Interviewer: The target is a LytTR family transcriptional regulator from Faecalicoccus: MKVQIQIEKDCTETQVIIITKALSASIQELASRIEKEPLSVLTGIQDEKHVLIKSEEIFRIYADHGKVWIQTKKGLFQIRKTLYQIEELLDEKQFVRISHSEIISLSKIVNFDLSFNGTICVNCIDGSKSYVSRRYVPKIKEILGM

The starting antibody Fv, numbered sequentially along each chain, is: VH: QVQLVQSGAEVKKPGSSVKVSCKASGYTLSDYELHWVRQAPGQGLEWIGYIDIEEGKIEYNQKFKDKATITADESTNTAYMELSSLRSEDTAVYYCARADDAFDYWGQGTLVTVSS VL: DIQMTQSPSTLSASVGDRVTITCSASSSVPFVHWYQQKPGKAPKLLIYTTSKLESGVPARFSGSGSGTEFTLTISSLQPDDFATYYCHQGFIDPLTFGQGTKVEVK

Backbone model:
């Protein structure tokens, strides 16, 4: 298999083109890995410095007045991506979207409290609480096997 | 900047209809629920219903189910609410609001006056 | 339907006063939101999810409560705070607002 990288200054979106004689199971698997590989590292901005942030360091990612923030033990980092873009990049086995404005690391959740009228309260290891917005409740119930 | 800009005030006769527009800028309308709320003169806030374009859902307060029709046009990033069979009791300021449970951005309001 | 009842309906206060507004739900809700509205203006979100302060809102505003009882507190009333305040449950259809609390000059 030959790999060729072309740099085009007017490029608006990075593309991968697979040229093959026939569609095979191995080519389908390759295409799937290219489209779905979750990132293990994100780039955040703090004090105008670009910082590489490992996914295991992330407590949550949230939107606040047009900006998106990554919360870690080391502090808050800005990221210049939407929550929709970040959700597509992150491992869905490690992270869950709980509202339009918040993604939480599953490893940072103590429990899900379902004792409230149709909502789910997420209790986190730092003692904080977040409520799942009604649009995302079905997704959380699916993760819980309900 | 996120902004919701509504159409201008309307004066209508009983029995007619009105269509209020709500144009979103600074975000894509399908990314959030878009709600409608009314406020009669000197009164509090009353929820009418919402549209969720991405989920294909439109839900109404039962009180307004036969009064209001909520639609949206993604190509113009604009939501609409049509009120039918207008009566004097429908005189109110009508707001659109963006929501993820809380209503974080509101339109400026559209006064609809129904008088004979 | 979940009825939201605010107390008091009208409150007279002076600059510097501590103001407390309560909101009672007819059955348990997971949280409430609070809005400020000035005459001729759209409501403005102050507090979401009971206690989280919306960005740009002064730190003198705070919220607390759970279950059926919720409170908005202004620790030291400022001239800009004379307005009508609404609590809101935004989770269980039909979404409902409290009837409002008007905070006016004493």
């Amino acid at each position: 298999m030959k790999v060729q990288i072309q740099i085009e200054k007017d490029c608006t979106e990075t593309q991968v083109i697979i040229i093959t004689k026939a569609l095979s199971a191995s080519i389908q698997e390759l295409a799937s890995r290219i489209e779905k590989e979750p990132l293990s590292v994100l780039t955040g901005i703090q004090d105008e410095k670009h910082v590489l942030i490992k996914s295991e360091e992330i407590f949550r990612i949230y939107a606040d007045h047009g900006k998106v923030w990554i919360q870690t033990k080391k502090g808050l980092f800005q990221i210049r991506k939407t929550l929709y873009q970040i959700e597509e990049l992150l491992d869905e086995k490690q992270f869950v979207r709980i509202s339009h404005s918040e993604i939480i690391s599953l490893s940072k959740i103590v429990n899900f409290d379902l004792s409230f009228n149709g909502t789910i309260c997420v209790n986190c290891i730092d003692g904080s609480k977040s409520y799942v917005s009604r649009r995302y409740v079905p997704k959380i119930k699916e993760i819980l096997g309900m | 900047q996120v902004q919701l800009v509504q159409s201008g005030a309307e004066v209508k006769k009983p029995g007619s209809s009105v269509k209020v527009s709500c144009k979103a800028s600074g975000y894509t309308l399908s990314d959030y629920e878009l709600h409608w709320v009314r406020q009669a003169p000197g009164q509090g806030l009353e929820w009418i219903g919402y549209i969720d374009i991405e989920e294909g859902k439109i839900e109404y307060n039962q009180k307004f189910k036969d009064k209001a029709t909520i639609t949206a046009d993604e190509s113009t990033n604009t939501a609409y609410m049509e009120l039918s069979s207008l009566r004097s009791e429908d005189t109110a300021v009508y707001y659109c609001a963006r929501a993820d449970d809380a209503f974080d951005y509101w339109g400026q309001g559209t006064l609809v006056t129904v008088s004979s | 339907d979940i009825q939201m009842t605010q107390s008091p309906s009208t409150l007279s206060a002076s600059v510097g006063d501590r103001v407390t507004i309560t909101c009672s739900a007819s059955s348990s809700v997971p949280f409430v939101h609070w809005y400020q509205q000035k005459p001729g203006k759209a409501p403005k979100l102050l507090i979401y999810t009971t206690s989280k302060l919306e960005s740009g809102v002064p730190a003198r505003f705070s919220g607390s409560g759970s279950g059926t009882e919720f409170t908005l507190t202004i620790s030291s009333l400022q001239p800009d705070d004379f307005a009508t305040y609404y609590c809101h449950q935004g989770f269980i259809d039909p979404l409902t607002f409290g009837q409002g609390t008007k905070v006016e000059v004493k």

All structures and binding outcomes here are predictions from modelled complexes, not measurements.

Where does light-chain S28Y+F31L land relative to the start?

Designer: Below it in predicted binding. Light-chain S28 makes a backbone hydrogen bond to target N117, and light-chain F31 rests against target Y131. The variant cannot be placed reliably, so its contacts offer no explanation. The start remains the working design.

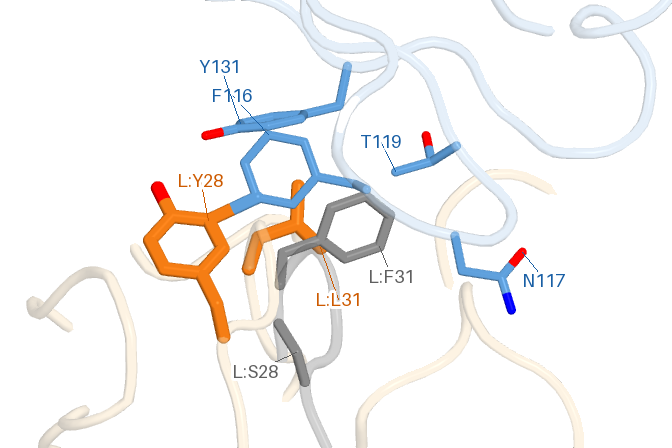
Light-chain S28Y+F31L near target N117 and Y131, with old side chains gray, new ones orange and target residues blue. In every panel, a dashed line is a polar contact in that particular model; the text follows the consensus of the predictions, so the two can differ.

Interviewer: Is heavy-chain D100H+Y105V with light-chain F91E worth it?

Designer: Probably not; binding is predicted to fall sharply. Heavy-chain D100, in CDR-H3, hydrogen-bonds to target S99, S133 and the backbone of H100 and S101. Heavy-chain Y105 only grazes target H65, while light-chain F91 lies against target G118, T119, S133 and R134. The new pose is uncertain, but disrupting that polar network or burying a charge could be costly.

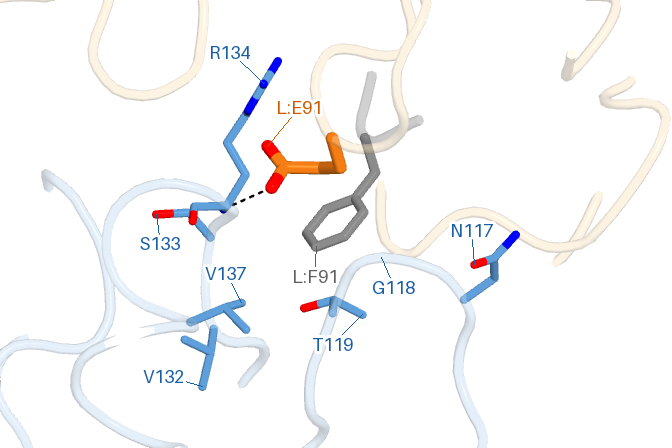
Light-chain F91E near target G118, T119, S133 and R134.

Interviewer: Does heavy-chain D31E+E54K with light-chain E54Q make a stronger binder or a weaker one?

Designer: Neither; predicted binding is equivalent, so the working design stays. Heavy-chain D31's backbone hydrogen bond to target H100 and heavy-chain E54's salt bridge to target R135 disappear, and both replacements merely brush that arginine. The light-chain edit loses a hydrogen bond to target H65. These contacts appear dispensable.

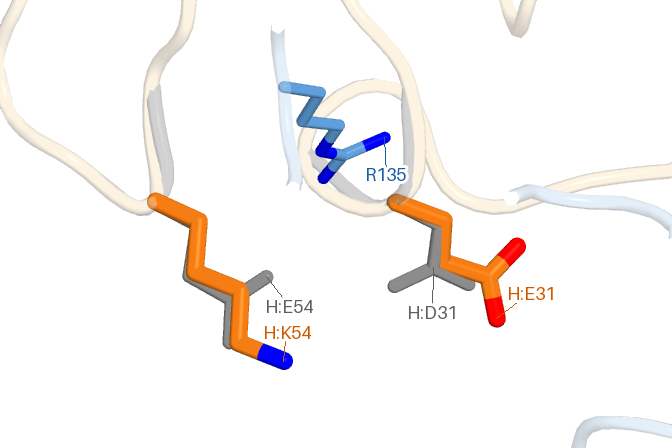
Heavy-chain D31E+E54K near target R135, with the old binder laid onto the new pose.

Interviewer: Heavy-chain D31P with light-chain I92L: keep or toss?

Designer: Either, as far as predicted binding goes, and neither edit is carried forward. The proline keeps the backbone hydrogen bond to target H100 and adds one to R135. The leucine meets target N117 as isoleucine does. Elsewhere, hydrogen bonds from heavy-chain D100 to target S99 and light-chain S28 to target N117 drop out, perhaps offsetting the gain.

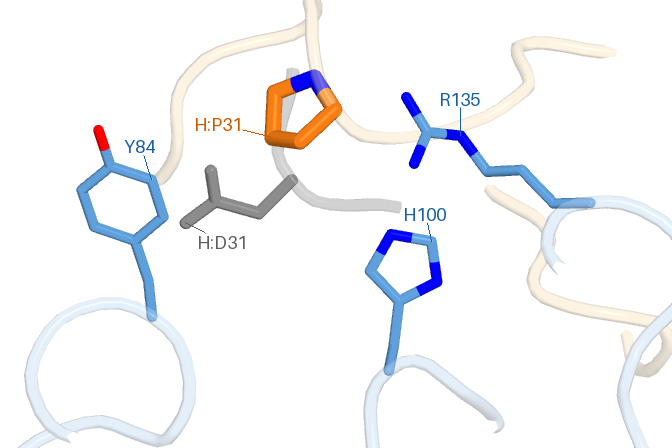
Heavy-chain D31P near target Y84, H100 and R135.

Interviewer: Is light-chain S27T+P30L+F31Q an upgrade or a downgrade?

Designer: A predicted sideways move, so it isn't adopted. In CDR-L1, position 27 has no steady contact either way. Leucine at 30 extends proline's contact with target T119 to F116 and Y131, but glutamine at 31 lets go of target Y131, as does light-chain T49. Packing seems to be redistributed without improving.

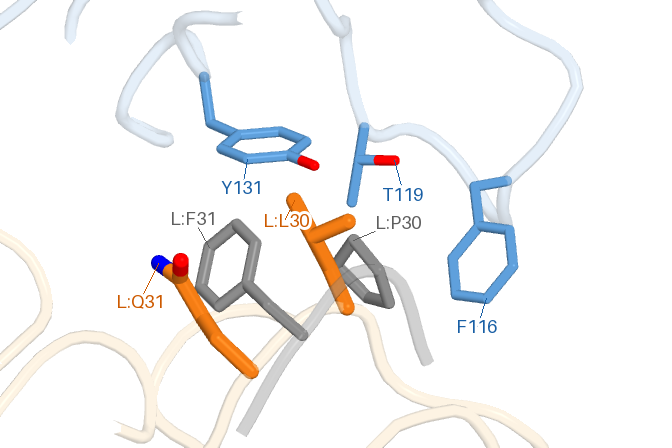
Light-chain P30L+F31Q near target F116, T119 and Y131.

Interviewer: Where does heavy-chain E55W with light-chain D93H land against the working design?

Designer: Below it in predicted binding, so it is dropped. Heavy-chain E55 forms a salt bridge with target R135, and light-chain D93 with its helical neighbour R134. Removing both acids plausibly weakens the charge match, though there is no dependable pose to confirm that.

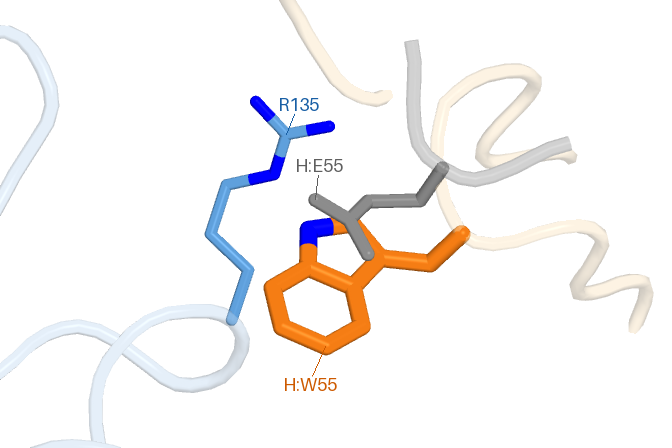
Heavy-chain E55W near target R135.

Interviewer: What about heavy-chain E54R+D100F? Worth it?

Designer: Probably not; a large loss of binding is predicted. Arginine puts a positive charge where glutamate pairs with target R135. Phenylalanine cannot supply aspartate's side-chain hydrogen bonds around target S99, H100, S101 and S133. No trustworthy pose emerges. Since lysine at heavy-chain 54 is tolerated in an earlier variant, I suspect the phenylalanine more.

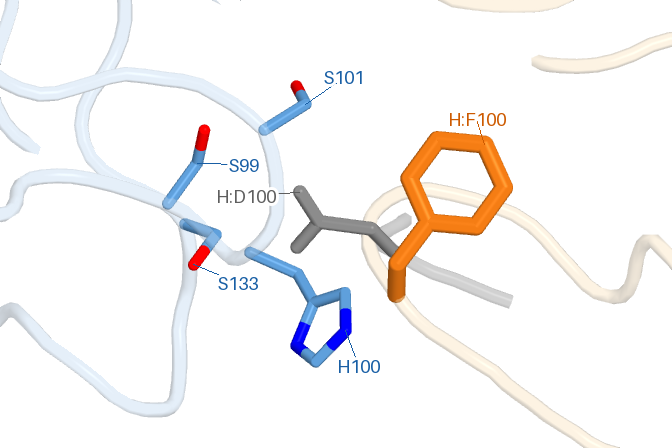
Heavy-chain D100F near target S99, H100, S101 and S133.

Interviewer: Which describes light-chain P30E+S55H, stronger or weaker?

Designer: Neither; modelled binding is about equal, and the working design stands. The glutamate keeps proline's contact with target T119, reaches F116 and hydrogen-bonds to Y131. The histidine preserves serine's packing and hydrogen bond with target H65. Losses elsewhere, including heavy-chain E55's salt bridge to target R135, may cancel the gains.

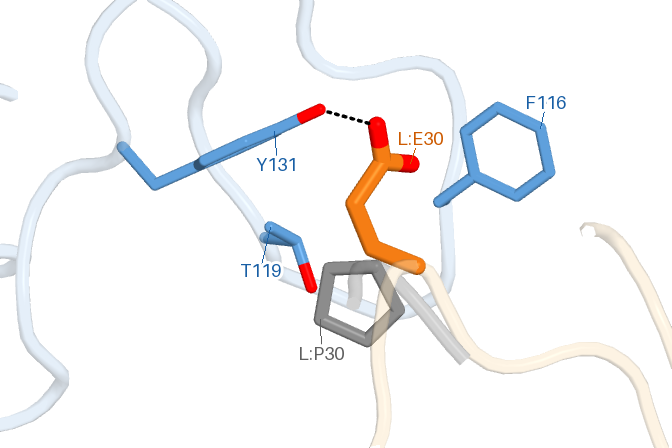
Light-chain P30E near target F116, T119 and Y131.

Interviewer: Keep or toss heavy-chain D101F with light-chain L95F?

Designer: Keep; predicted binding improves, and this becomes the working design. Heavy-chain D101 contacts only target S133, whereas phenylalanine also covers the target's strand residues S99, Y131 and V132. Light-chain 95 goes from skimming target R134 to packing against it, and light-chain G90 gains a backbone hydrogen bond to that arginine. The rings probably fill space well enough to outweigh losses such as heavy-chain E55's salt bridge, but neither can be credited alone.

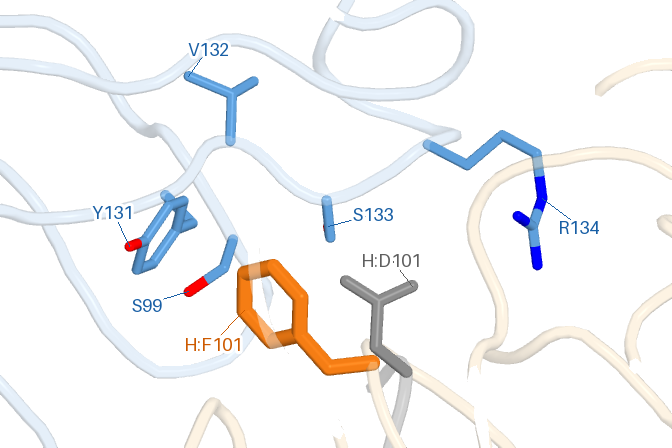
Heavy-chain D101F near target S99, Y131, V132 and S133.

Interviewer: Light-chain P30A+F91L: upgrade or downgrade?

Designer: A large predicted upgrade, and both edits are carried forward. In the working design, light-chain F91 has shifted to target F116 and N117; leucine sits against target G118 and T119 instead. Alanine keeps proline's contact with target F116 but gives up T119 and a backbone hydrogen bond to Y131. Meanwhile, light-chain F31 gains target T119 and light-chain I92 gains target N117. Smaller side chains may let the light chain settle better against this target loop.

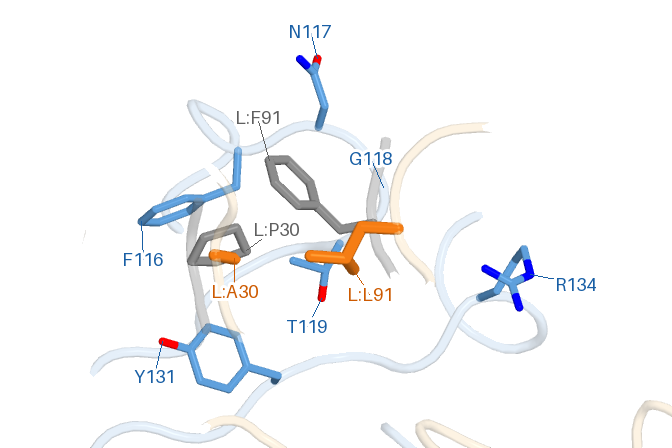
Light-chain P30A+F91L near target F116, N117, G118 and T119.

Interviewer: Where does heavy-chain S30K+D31E with light-chain A30P land?

Designer: Below the working design in predicted binding, so it is set aside. Both heavy-chain positions retain their backbone hydrogen bonds to target R135, and proline touches target Y131 as well as F116. However, light-chain F31 loses target T119, and heavy-chain E54 loses its salt bridge to target R135. Restoring proline may spoil the loop's fit, but this variant doesn't isolate it.

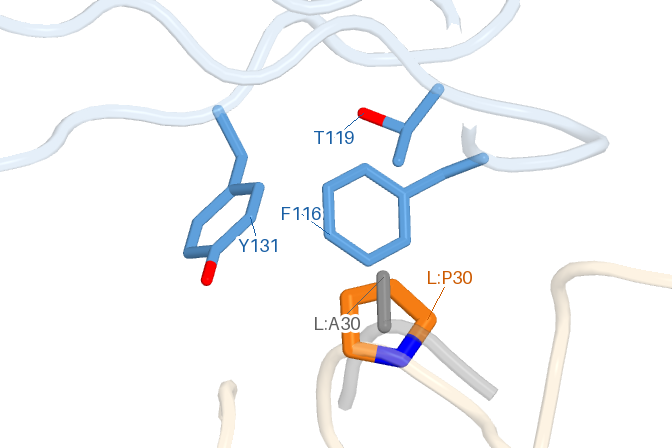
Light-chain A30P near target F116, T119 and Y131.

Interviewer: Is heavy-chain E55Y with light-chain F31Y worth making?

Designer: Not for binding; no change is expected, and the working design stays. The heavy-chain tyrosine lies along target R135, as does the glutamate, which by now has no salt bridge to lose. The light-chain tyrosine retains phenylalanine's contacts with target T119 and Y131, so its hydroxyl seems to add little.

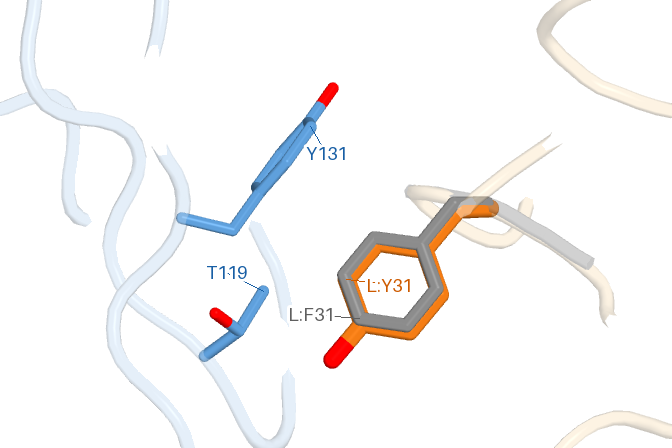
Light-chain F31Y near target T119 and Y131.

Interviewer: Stronger or weaker with heavy-chain D52N and light-chain F95Y?

Designer: Neither; predicted binding is on par, so they aren't retained. Asparagine reduces a salt bridge with target R135 to a glancing contact, and heavy-chain E55 stops packing there too. Tyrosine keeps the ring against target R134 and adds a hydrogen bond. A gain at one arginine may balance a loss at the other.

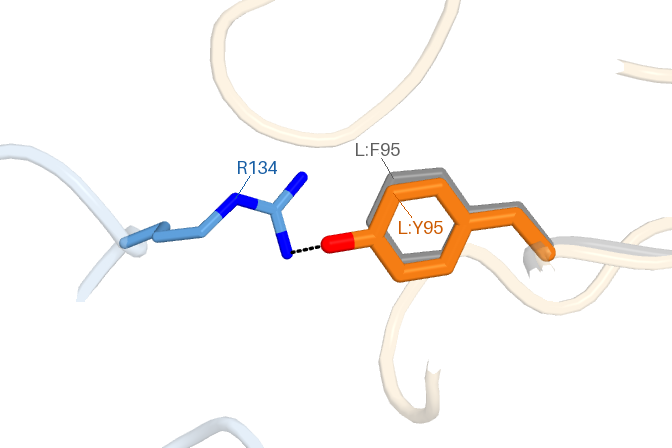
Light-chain F95Y near target R134.

Interviewer: Heavy-chain Y32L+D100E with light-chain F31Y: keep or toss?

Designer: Keep; binding is predicted to improve. Leucine stays against target H100 but loses tyrosine's hydrogen bond, while heavy-chain D31 gains packing there. Glutamate gives up aspartate's hydrogen bond to target S133, keeps the one to H100's backbone, and adds bonds to S99 and to S101's side chain and backbone. Light-chain Y31 holds target Y131 but loses T119. The longer acid plausibly reaches its partners better, though the edits aren't separated here.

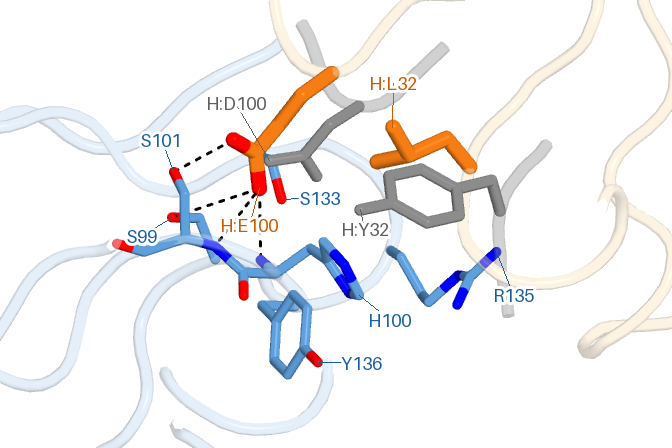
Heavy-chain Y32L+D100E near target S99, H100, S101 and S133.

Interviewer: Which design is best overall?

Designer: That variant, combining heavy-chain Y32L+D100E+D101F and light-chain P30A+F31Y+F91L+L95F. Its interface is modelled with confidence, and it is predicted to bind far better than the start. Its sequence is: VH: QVQLVQSGAEVKKPGSSVKVSCKASGYTLSDLELHWVRQAPGQGLEWIGYIDIEEGKIEYNQKFKDKATITADESTNTAYMELSSLRSEDTAVYYCARAEFAFDYWGQGTLVTVSS VL: DIQMTQSPSTLSASVGDRVTITCSASSSVAYVHWYQQKPGKAPKLLIYTTSKLESGVPARFSGSGSGTEFTLTISSLQPDDFATYYCHQGLIDPFTFGQGTKVEVK

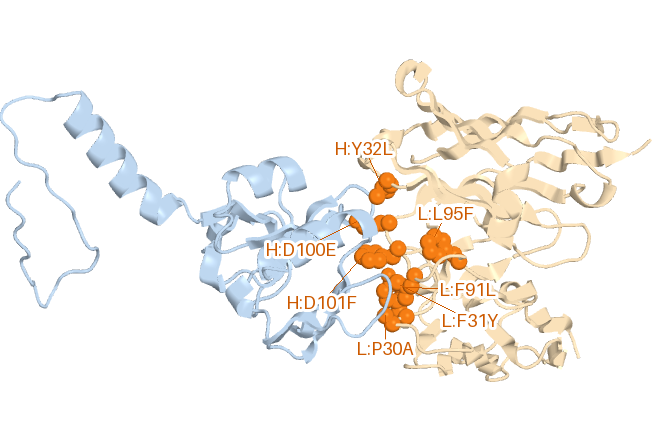
The whole final complex, with the target pale blue, the binder pale orange and side chains that differ from the start as orange spheres.

Interviewer: What does this target want from a binder?

Designer: The predictions favor an acid at heavy-chain 100 to hydrogen-bond around target S99 to S101, beside an aromatic ring at heavy-chain 101 covering target Y131 to S133. Against the target loop from F116 to T119, they favor alanine at light-chain 30 together with leucine at light-chain 91. Target R134 suits a ring at light-chain 95 alongside the salt bridge from heavy-chain E33, which no variant tests. Light-chain 31 accepts phenylalanine or tyrosine against target Y131, and the acids around target R135 appear individually replaceable.

The predictions disfavor variants with histidine or phenylalanine at heavy-chain 100, or with acids removed at both target arginines at once. Because every variant combines edits, these preferences for single positions remain inferences.